# Substitutions in a nanobody against an HTH gntR-type domain-containing protein

The target is an HTH gntR-type domain-containing protein.

Target sequence: MVTLDPKDGRPLYLQIVDEVRRALVVGSLRPEDPLPSVRELAAQLVVNPRTVSQAYGELERQGVVYVRRGQGTFVSADAQPDRKERRALAREVARRALREAWRNGVGMEELVKSIREVAQEEGEPSGDAAGQGEKE

Starting nanobody, numbered sequentially along the chain: EVQLVESGGGLVQPGGSLRLSCAASGFIFSFYTMHWVRQAPGKGLEWIGRIRLDGTADYAPSLKSLVTISRDNSKNTLYLQMNSLRAEDTATYYCVRGLGEYYLGGMDHWGQGTTVTVSS

In silico complex, binder last:
Amino acid sequence: MVTLDPKDGRPLYLQIVDEVRRALVVGSLRPEDPLPSVRELAAQLVVNPRTVSQAYGELERQGVVYVRRGQGTFVSADAQPDRKERRALAREVARRALREAWRNGVGMEELVKSIREVAQEEGEPSGDAAGQGEKE
Amino acid sequence: EVQLVESGGGLVQPGGSLRLSCAASGFIFSFYTMHWVRQAPGKGLEWIGRIRLDGTADYAPSLKSLVTISRDNSKNTLYLQMNSLRAEDTATYYCVRGLGEYYLGGMDHWGQGTTVTVSS
């Protein structure tokens, strides 16, 4: 069962919005792909259907999705990720990491050094965890 | 945290069939392409196939007639059906979350794997 992160300080509907946008950036969602119905996604996430409906409404306002009457909600034809959007997501991740470090008394230089050390030990978390057959 | 947990591995006789499962959590499963990859003892990784959000699956040509990938989004579960198993299908089988076509071969989260042994 997929569970949204209650420790994330944002409303649940915005977390769903961000998950759709993330899937677009990584290419898992493509233009014209169908999204699950409100009821289906609410059941999958164990959230009130109103929360999903709110998220889909926000995505529609942003131009990320549109409603095909009688067929459901679909990714907009114009909803292609670009480098600017990828950078914005990376910056948001960085911002959250810095806030967490600050809360725990970890300075920026110490955080960056620790990230480099952990990445070296674990072999680069994005993609590289699988990496033996895919590395040069 | 993204988690992928495979199950259903075990010992099976040549010519037999087996269905592997992968339970997904920590992300919205229905938004992601999913892959199966295997690694035979002492060998490199071998891509088996993928299944997209809409249920469209693509397979390695050498395995296309022997395997079927499916998904159940309501249960956050990915499946691999394998038929007519041979000794060369002995391997650890991994469930993998994909990065889509822009990152062909890009796979950002892997399960721990489940082992299938095909032996008389």
């Amino acid at each position: 069962m997929v569970t949204l992160d209650p420790k994330d300080g944002r409303p649940l509907y915005l977390q769903i919005v961000d998950e759709v946008r993330r899937a677009l950036v990584v290419g898992s969602l493509r233009p014209e792909d169908p999204l699950p119905s409100v009821r289906e996604l609410a059941a999958q996430l164990v959230v009130n259907p109103r929360t999903v409906s709110q998220a889909y409404g926000e995505l529609e306002r942003q131009g990320v999705v549109y409603v095909r009457r009688g067929q459901g909600t679909f990714v907009s034809a114009d909803a292609q990720p670009d480098r600017k959007e990828r950078r914005a997501l990376a910056r948001e991740v960085a911002r959250r990491a810095l806030r967490e470090a600050w809360r725990n008394g970890v300075g920026m230089e110490e955080l960056v050094k620790s990230i480099r050390e952990v990445a070296q030990e674990e072999g680069e978390p994005s993609g590289d965890a699988a990496g033996q057959g895919e590395k040069e | 945290e993204v988690q992928l947990v495979e199950s259903g591995g075990g010992l099976v006789q040549p010519g037999g069939s087996l269905r592997l499962s992968c339970a997904a959590s920590g992300f919205i499963f229905s938004f992601y392409t999913m892959h199966w990859v295997r690694q035979a003892p002492g060998k490199g990784l071998e891509w088996i196939g993928r299944i997209r959000l809409d249920g469209t699956a693509d397979y390695a040509p050498s395995l296309k007639s022997l395997v079927t990938i499916s998904r159940d989004n309501s249960k956050n579960t990915l499946y691999l059906q394998m038929n007519s198993l041979r000794a060369e299908d002995t391997a650890t089988y991994y469930c993998v979350r994909g990065l889509g076509e822009y990152y062909l071969g890009g796979m950002d989260h892997w399960g721990q794997g489940t082992t299938v042994t095909v032996s008389s």

All structures and binding changes here are computational predictions, not measurements.

## Round 1: Ile28Ser

Ile28Ser is predicted to be unfavorable for binding. In CDR1, Ile28 rests against target Glu19 and Leu45, whereas the serine variant cannot be placed reliably. A small polar side chain probably gives up useful hydrophobic contact. The starting design remains the baseline, the best design so far.

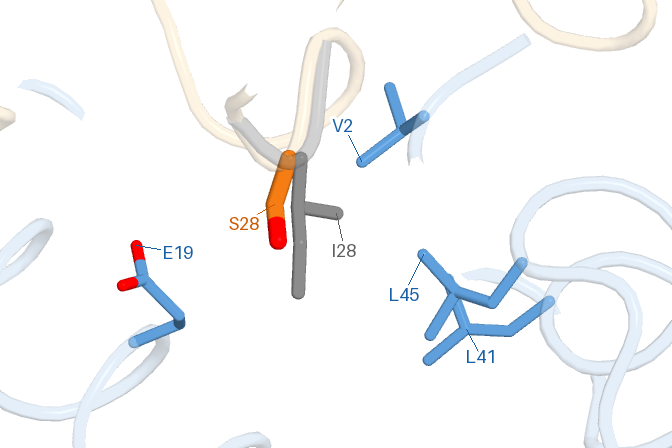
Ile28Ser laid onto the earlier pose, with the old side chain gray, the new one orange, and target Val2, Glu19, Leu41 and Leu45 blue. Only one of the repeated predictions is pictured each time, with dashes for its possible hydrogen bonds; the text follows the consensus of the predictions, so the two can differ.

## Round 2: Asp58Tyr

Under Asp58Tyr, predicted binding is essentially unaffected. Asp58 in CDR2 has no consistent partner, while tyrosine lies along target Gly133, Glu134 and Lys135. The binder repositions, and its Arg52 gains a salt bridge to target Asp33. The extra contacts bring no clear benefit, so Asp58 stays.

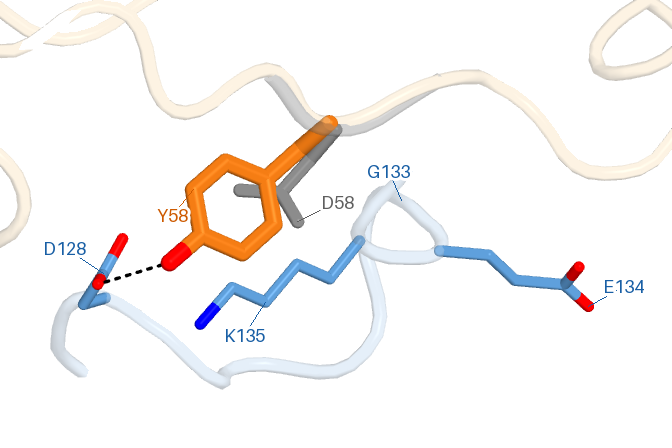
Asp58Tyr with target Gly133, Glu134 and Lys135, the old binder laid onto the new pose.

## Round 3: Gly26Val, Tyr32Trp and Gly98Glu

With Gly26Val, Tyr32Trp and Gly98Glu, the modelled interaction benefits. In CDR1, Gly26 only grazes target Val2; valine pairs with it backbone to backbone and contacts target Asp5. Binder Tyr32 leans on target Ser28, but the larger tryptophan also covers target Glu19, Arg22, Ala23 and Val26, hydrogen bonding to Glu19. CDR3 position 98 makes only glancing contact either way.

As the pose adjusts, binder Ile28 gains a backbone hydrogen bond to target Glu19, and binder Arg52 a salt bridge to target Asp33. An indole ring plausibly suits this helical surface, though no single substitution can take the credit. All three enter the baseline.

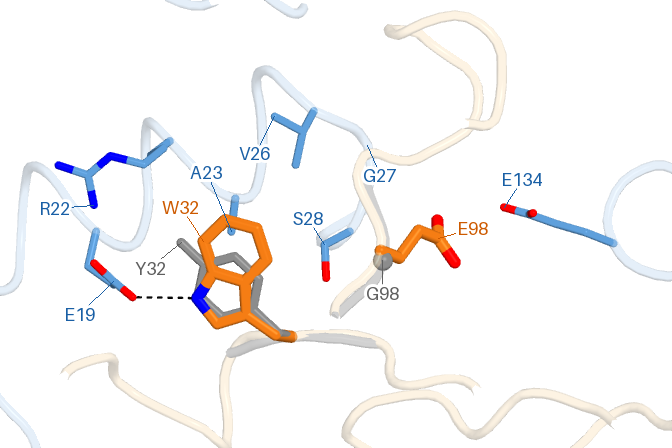
Tyr32Trp and Gly98Glu with target Glu19, Arg22, Ala23, Val26 and Ser28, the old binder laid onto the new pose.

## Round 4: Ser30Val and Leu104Ile

The change is Ser30Val plus Leu104Ile, and the predicted hold on the target is tighter. In a shifted pose, CDR1 position 30 trades a hydrogen bond with target Gln44 for nonpolar contact with target Pro36. CDR3 position 104 goes from no regular contact to brushing target Glu122. Valine against the proline ring seems the likelier contributor, but neither substitution is tested alone. Both carry forward.

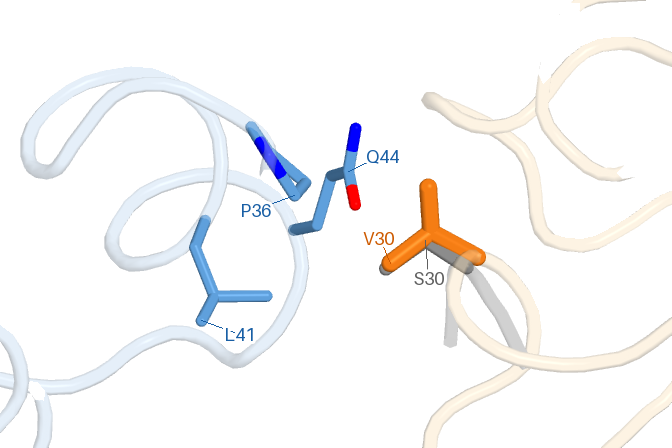
Ser30Val with target Pro36, Leu41 and Gln44.

## Round 5: Asp54Thr

Owing to Asp54Thr, the complex is predicted to strengthen. Asp54 in CDR2 has no lasting contact, while threonine sits against target Pro34. Binder Arg52 gains a hydrogen bond to the backbone of target Ser28, and binder Phe31 loses its backbone hydrogen bond to that residue. A compact, neutral side chain may suit a proline flanked by the target's acidic Asp33. Thr54 joins the baseline.

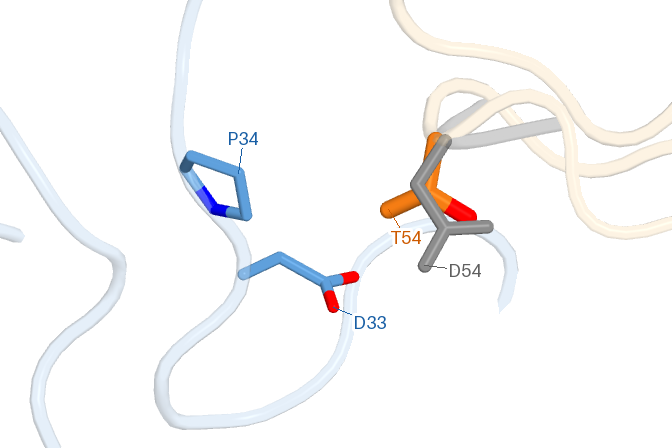
Asp54Thr with target Asp33 and Pro34.

## Round 6: Trp32Asp and Glu98Lys

For Trp32Asp with Glu98Lys, the model reports severely impaired binding. The baseline's Trp32 spans the target helix and its Glu98 is peripheral; the variant has no dependable pose. Aspartate removes the ring and may repel target Glu19, although the charge reversal at binder position 98 could also matter. Neither is kept.

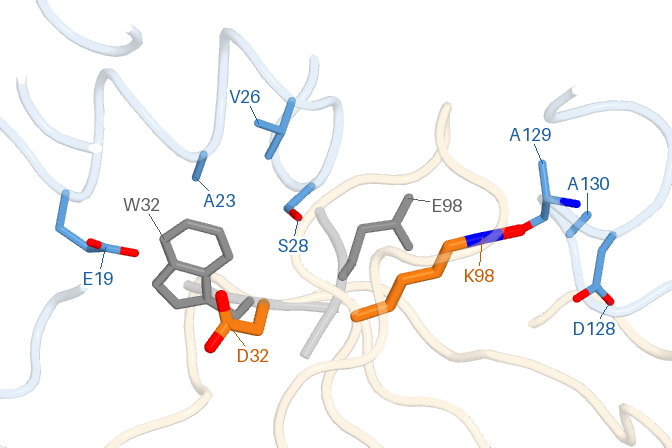
Trp32Asp and Glu98Lys with target Glu19, Ala23, Val26 and Ser28.

## Round 7: Ile28Val

Ile28Val is computed to be unfavorable. Valine preserves the binder's backbone hydrogen bond to target Glu19 and its contacts with target Glu19 and Leu45, but no longer reaches target Leu4 or Ile16. Together with the serine result, this suggests that the hydrophobic patch needs isoleucine's full length. Ile28 stays.

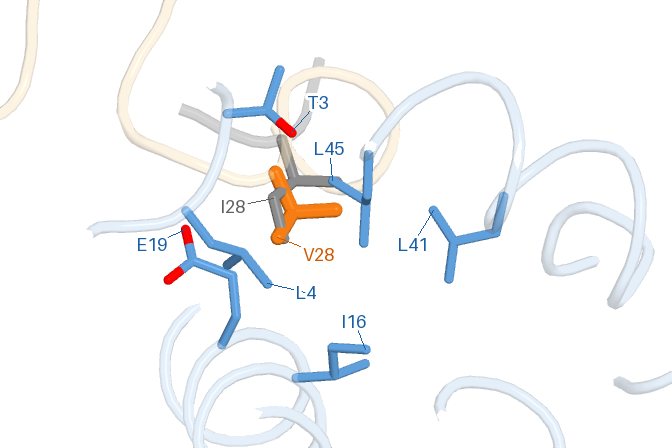
Ile28Val with target Leu4, Ile16, Glu19 and Leu45.

## Round 8: Thr33Tyr, Asp58His and Ile104Tyr

Under Thr33Tyr, Asp58His and Ile104Tyr, predicted binding is far worse. CDR1 position 33 keeps its packing and backbone hydrogen bond with target Ser28. Binder His58 removes a like-charge pairing with target Glu134, and binder position 104 loses a faint touch on target Pro125.

These local changes hardly explain the drop. However, the pose moves, separating binder Val26 from target Asp5 and breaking the hydrogen bond from binder Arg52 to target Ser28. Added bulk may be responsible, and the baseline stands.

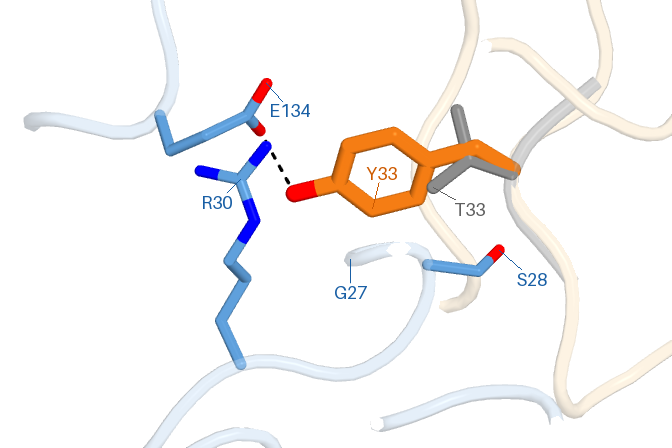
Thr33Tyr with target Gly27, Ser28, Arg30 and Glu134, the old binder laid onto the new pose.

## Round 9: Thr54Lys

The predicted interaction between the target and the Thr54Lys variant suffers. Lysine still meets target Pro34 but forms no salt bridge with neighboring Asp33. The binder shifts: its Leu53 leaves target Asp33, and its Phe31 leaves target Leu41 while regaining the backbone hydrogen bond to target Ser28. The long side chain may disturb nearby packing, so Thr54 remains.

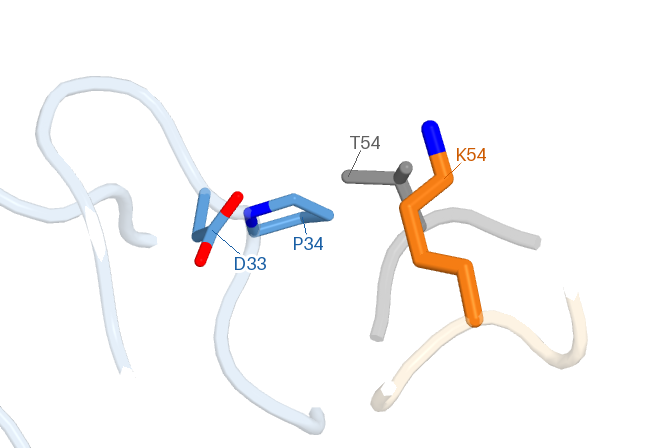
Thr54Lys with target Asp33 and Pro34.

## Round 10: Leu99Met

With Leu99Met, the binder's expected hold is neither tighter nor looser. Leu99 in CDR3 only skims target Val26, and methionine finds no stable partner, so there is apparently little to lose. The baseline keeps leucine.

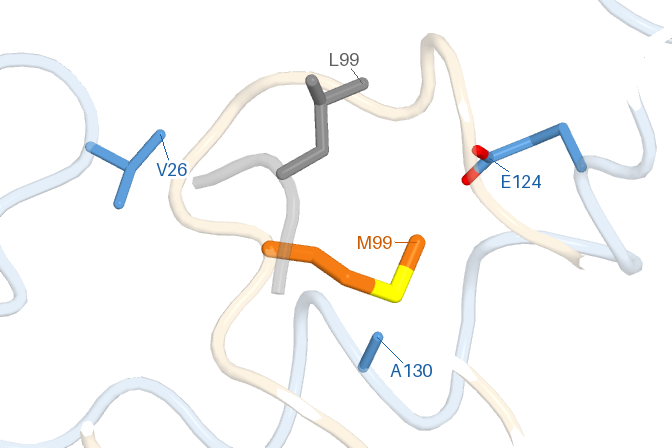
Leu99Met with target Val26, Glu124 and Ala130.

## Round 11: Val26Gly, Trp32Tyr and Asp58Tyr

Owing to Val26Gly, Trp32Tyr and Asp58Tyr, the modelled complex weakens sharply. Binder position 26 loses its backbone pairing with target Val2, and position 32 retreats from the helix to target Ser28. In the altered pose, binder Phe27 lets go of target Thr3, and binder Ile28 of target Leu4 and Ile16.

Binder Tyr58 again lies along the target's C-terminal tail, where its neighbors add backbone hydrogen bonds. Those gains seem unable to replace the CDR1 contacts, and the baseline is unchanged.

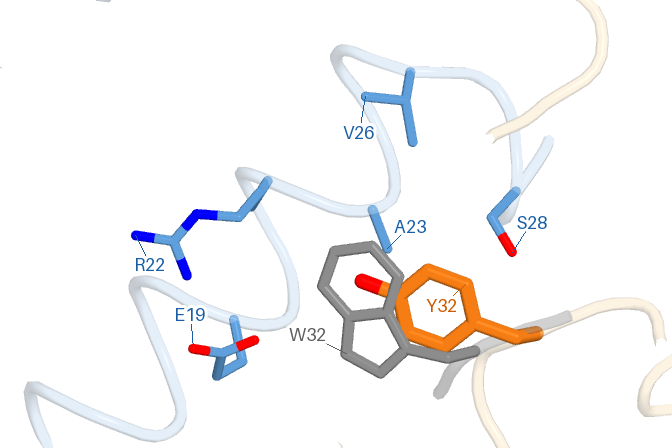
Trp32Tyr with target Glu19, Arg22, Ala23, Val26 and Ser28.

## Round 12: Tyr103Ser

For Tyr103Ser, the model gives roughly unaltered binding. Neither residue at this CDR3 position engages the target consistently, and a new contact between binder Trp47 and target Lys135 makes no evident difference. Tyr103 stays.

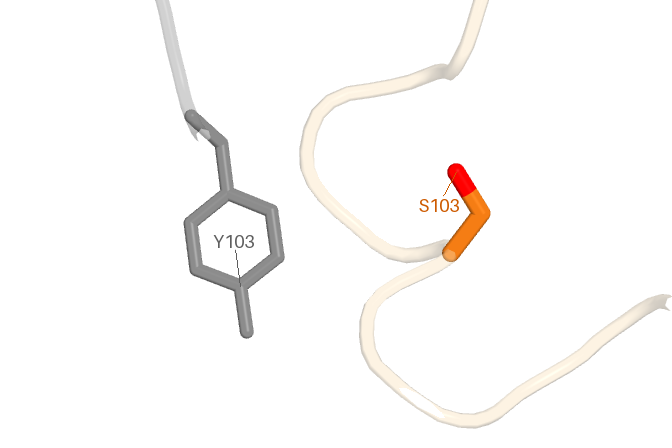
Tyr103Ser, the old binder laid onto the new pose, with no target residue close enough to draw.

## Round 13: Tyr103Leu

Tyr103Leu has no appreciable predicted effect. The pose moves, but leucine, like tyrosine and serine, has no steady partner, suggesting that this position contributes little to the interface. The substitution is not retained.

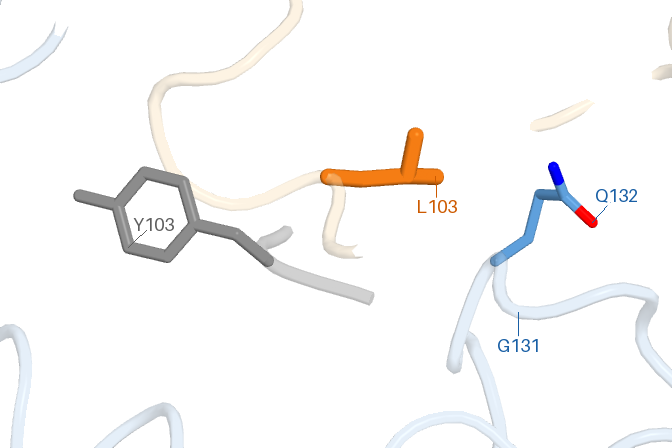
Tyr103Leu with target Gly131 and Gln132, the old binder laid onto the new pose.

## Round 14: Trp32Val

Under Trp32Val, computed binding is far worse. No reliable pose emerges, and valine can neither donate the indole's hydrogen bond to target Glu19 nor offer as much surface to target Arg22, Ala23 and Val26. This round isolates binder Trp32 and suggests that hydrophobicity alone is insufficient there. Tryptophan stays.

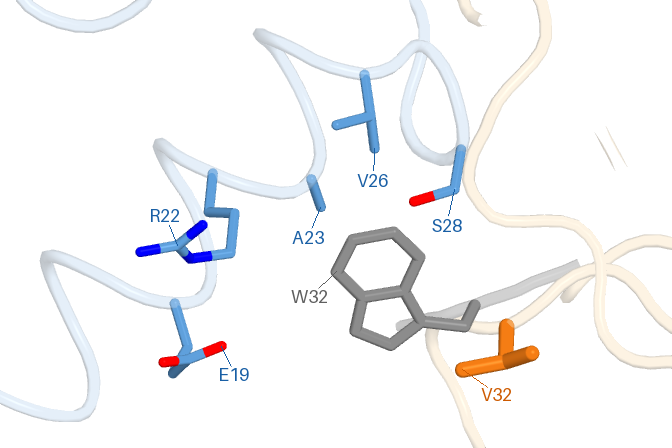
Trp32Val with target Glu19, Arg22, Ala23, Val26 and Ser28.

## Round 15: Phe27Thr, Asp58Phe and Tyr103Leu

With Phe27Thr, Asp58Phe and Tyr103Leu, the predicted interaction suffers badly, and the binder's placement becomes uncertain. In the baseline, binder Phe27 pairs backbones with target Thr3, binder Asp58 lies near target Glu134, and binder Tyr103 is unengaged.

Since Tyr103Leu alone is neutral, as is an aromatic at position 58 in an earlier background, suspicion falls on Phe27Thr. The ring may support the shape of CDR1, but this round cannot establish that. None is adopted.

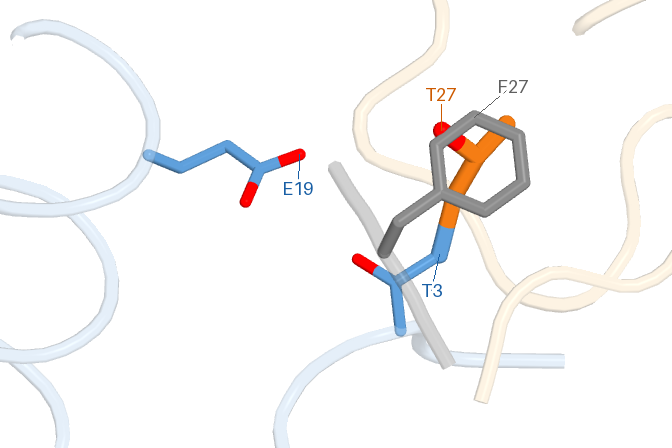
Phe27Thr with target Thr3 and Glu19.

## The final design

The best design carries Gly26Val, Ser30Val, Tyr32Trp, Asp54Thr, Gly98Glu and Leu104Ile. It is predicted to bind far better than the start, with moderate confidence in the modelled interface.

Final sequence: EVQLVESGGGLVQPGGSLRLSCAASVFIFVFWTMHWVRQAPGKGLEWIGRIRLTGTADYAPSLKSLVTISRDNSKNTLYLQMNSLRAEDTATYYCVRELGEYYIGGMDHWGQGTTVTVSS

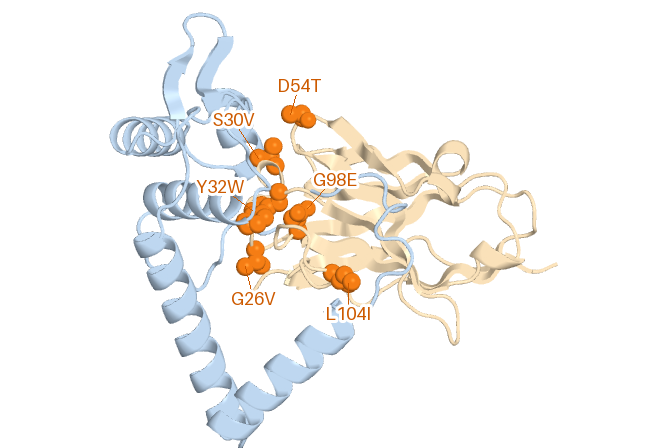
The final complex, with the target pale blue, the binder pale orange and side chains that differ from the start as orange spheres.

## What this target wants

The predictions favor an interface led by CDR1. The clearest preferences are binder Trp32, a broad ring with a hydrogen bond donor against the target helix, and binder Ile28, a hydrophobe long enough to reach target Leu4 and Ile16. Around them, binder Val26 and Phe27 pair with the target's N-terminal backbone, binder Val30 and Phe31 give nonpolar cover to target Pro36, and binder Thr33 meets target Ser28.

In CDR2, the predictions favor compact, neutral Thr54 against target Pro34, alongside a salt bridge from binder Arg52 to target Asp33. They argue against shrinking binder positions 28 or 32 and against aspartate or lysine at 54. Less certainly, they disfavor removing the ring at 27 or adding one at 33. The single substitutions tried at 58, 99 and 103 offer no predicted gain, even when they add contacts with the target's tail.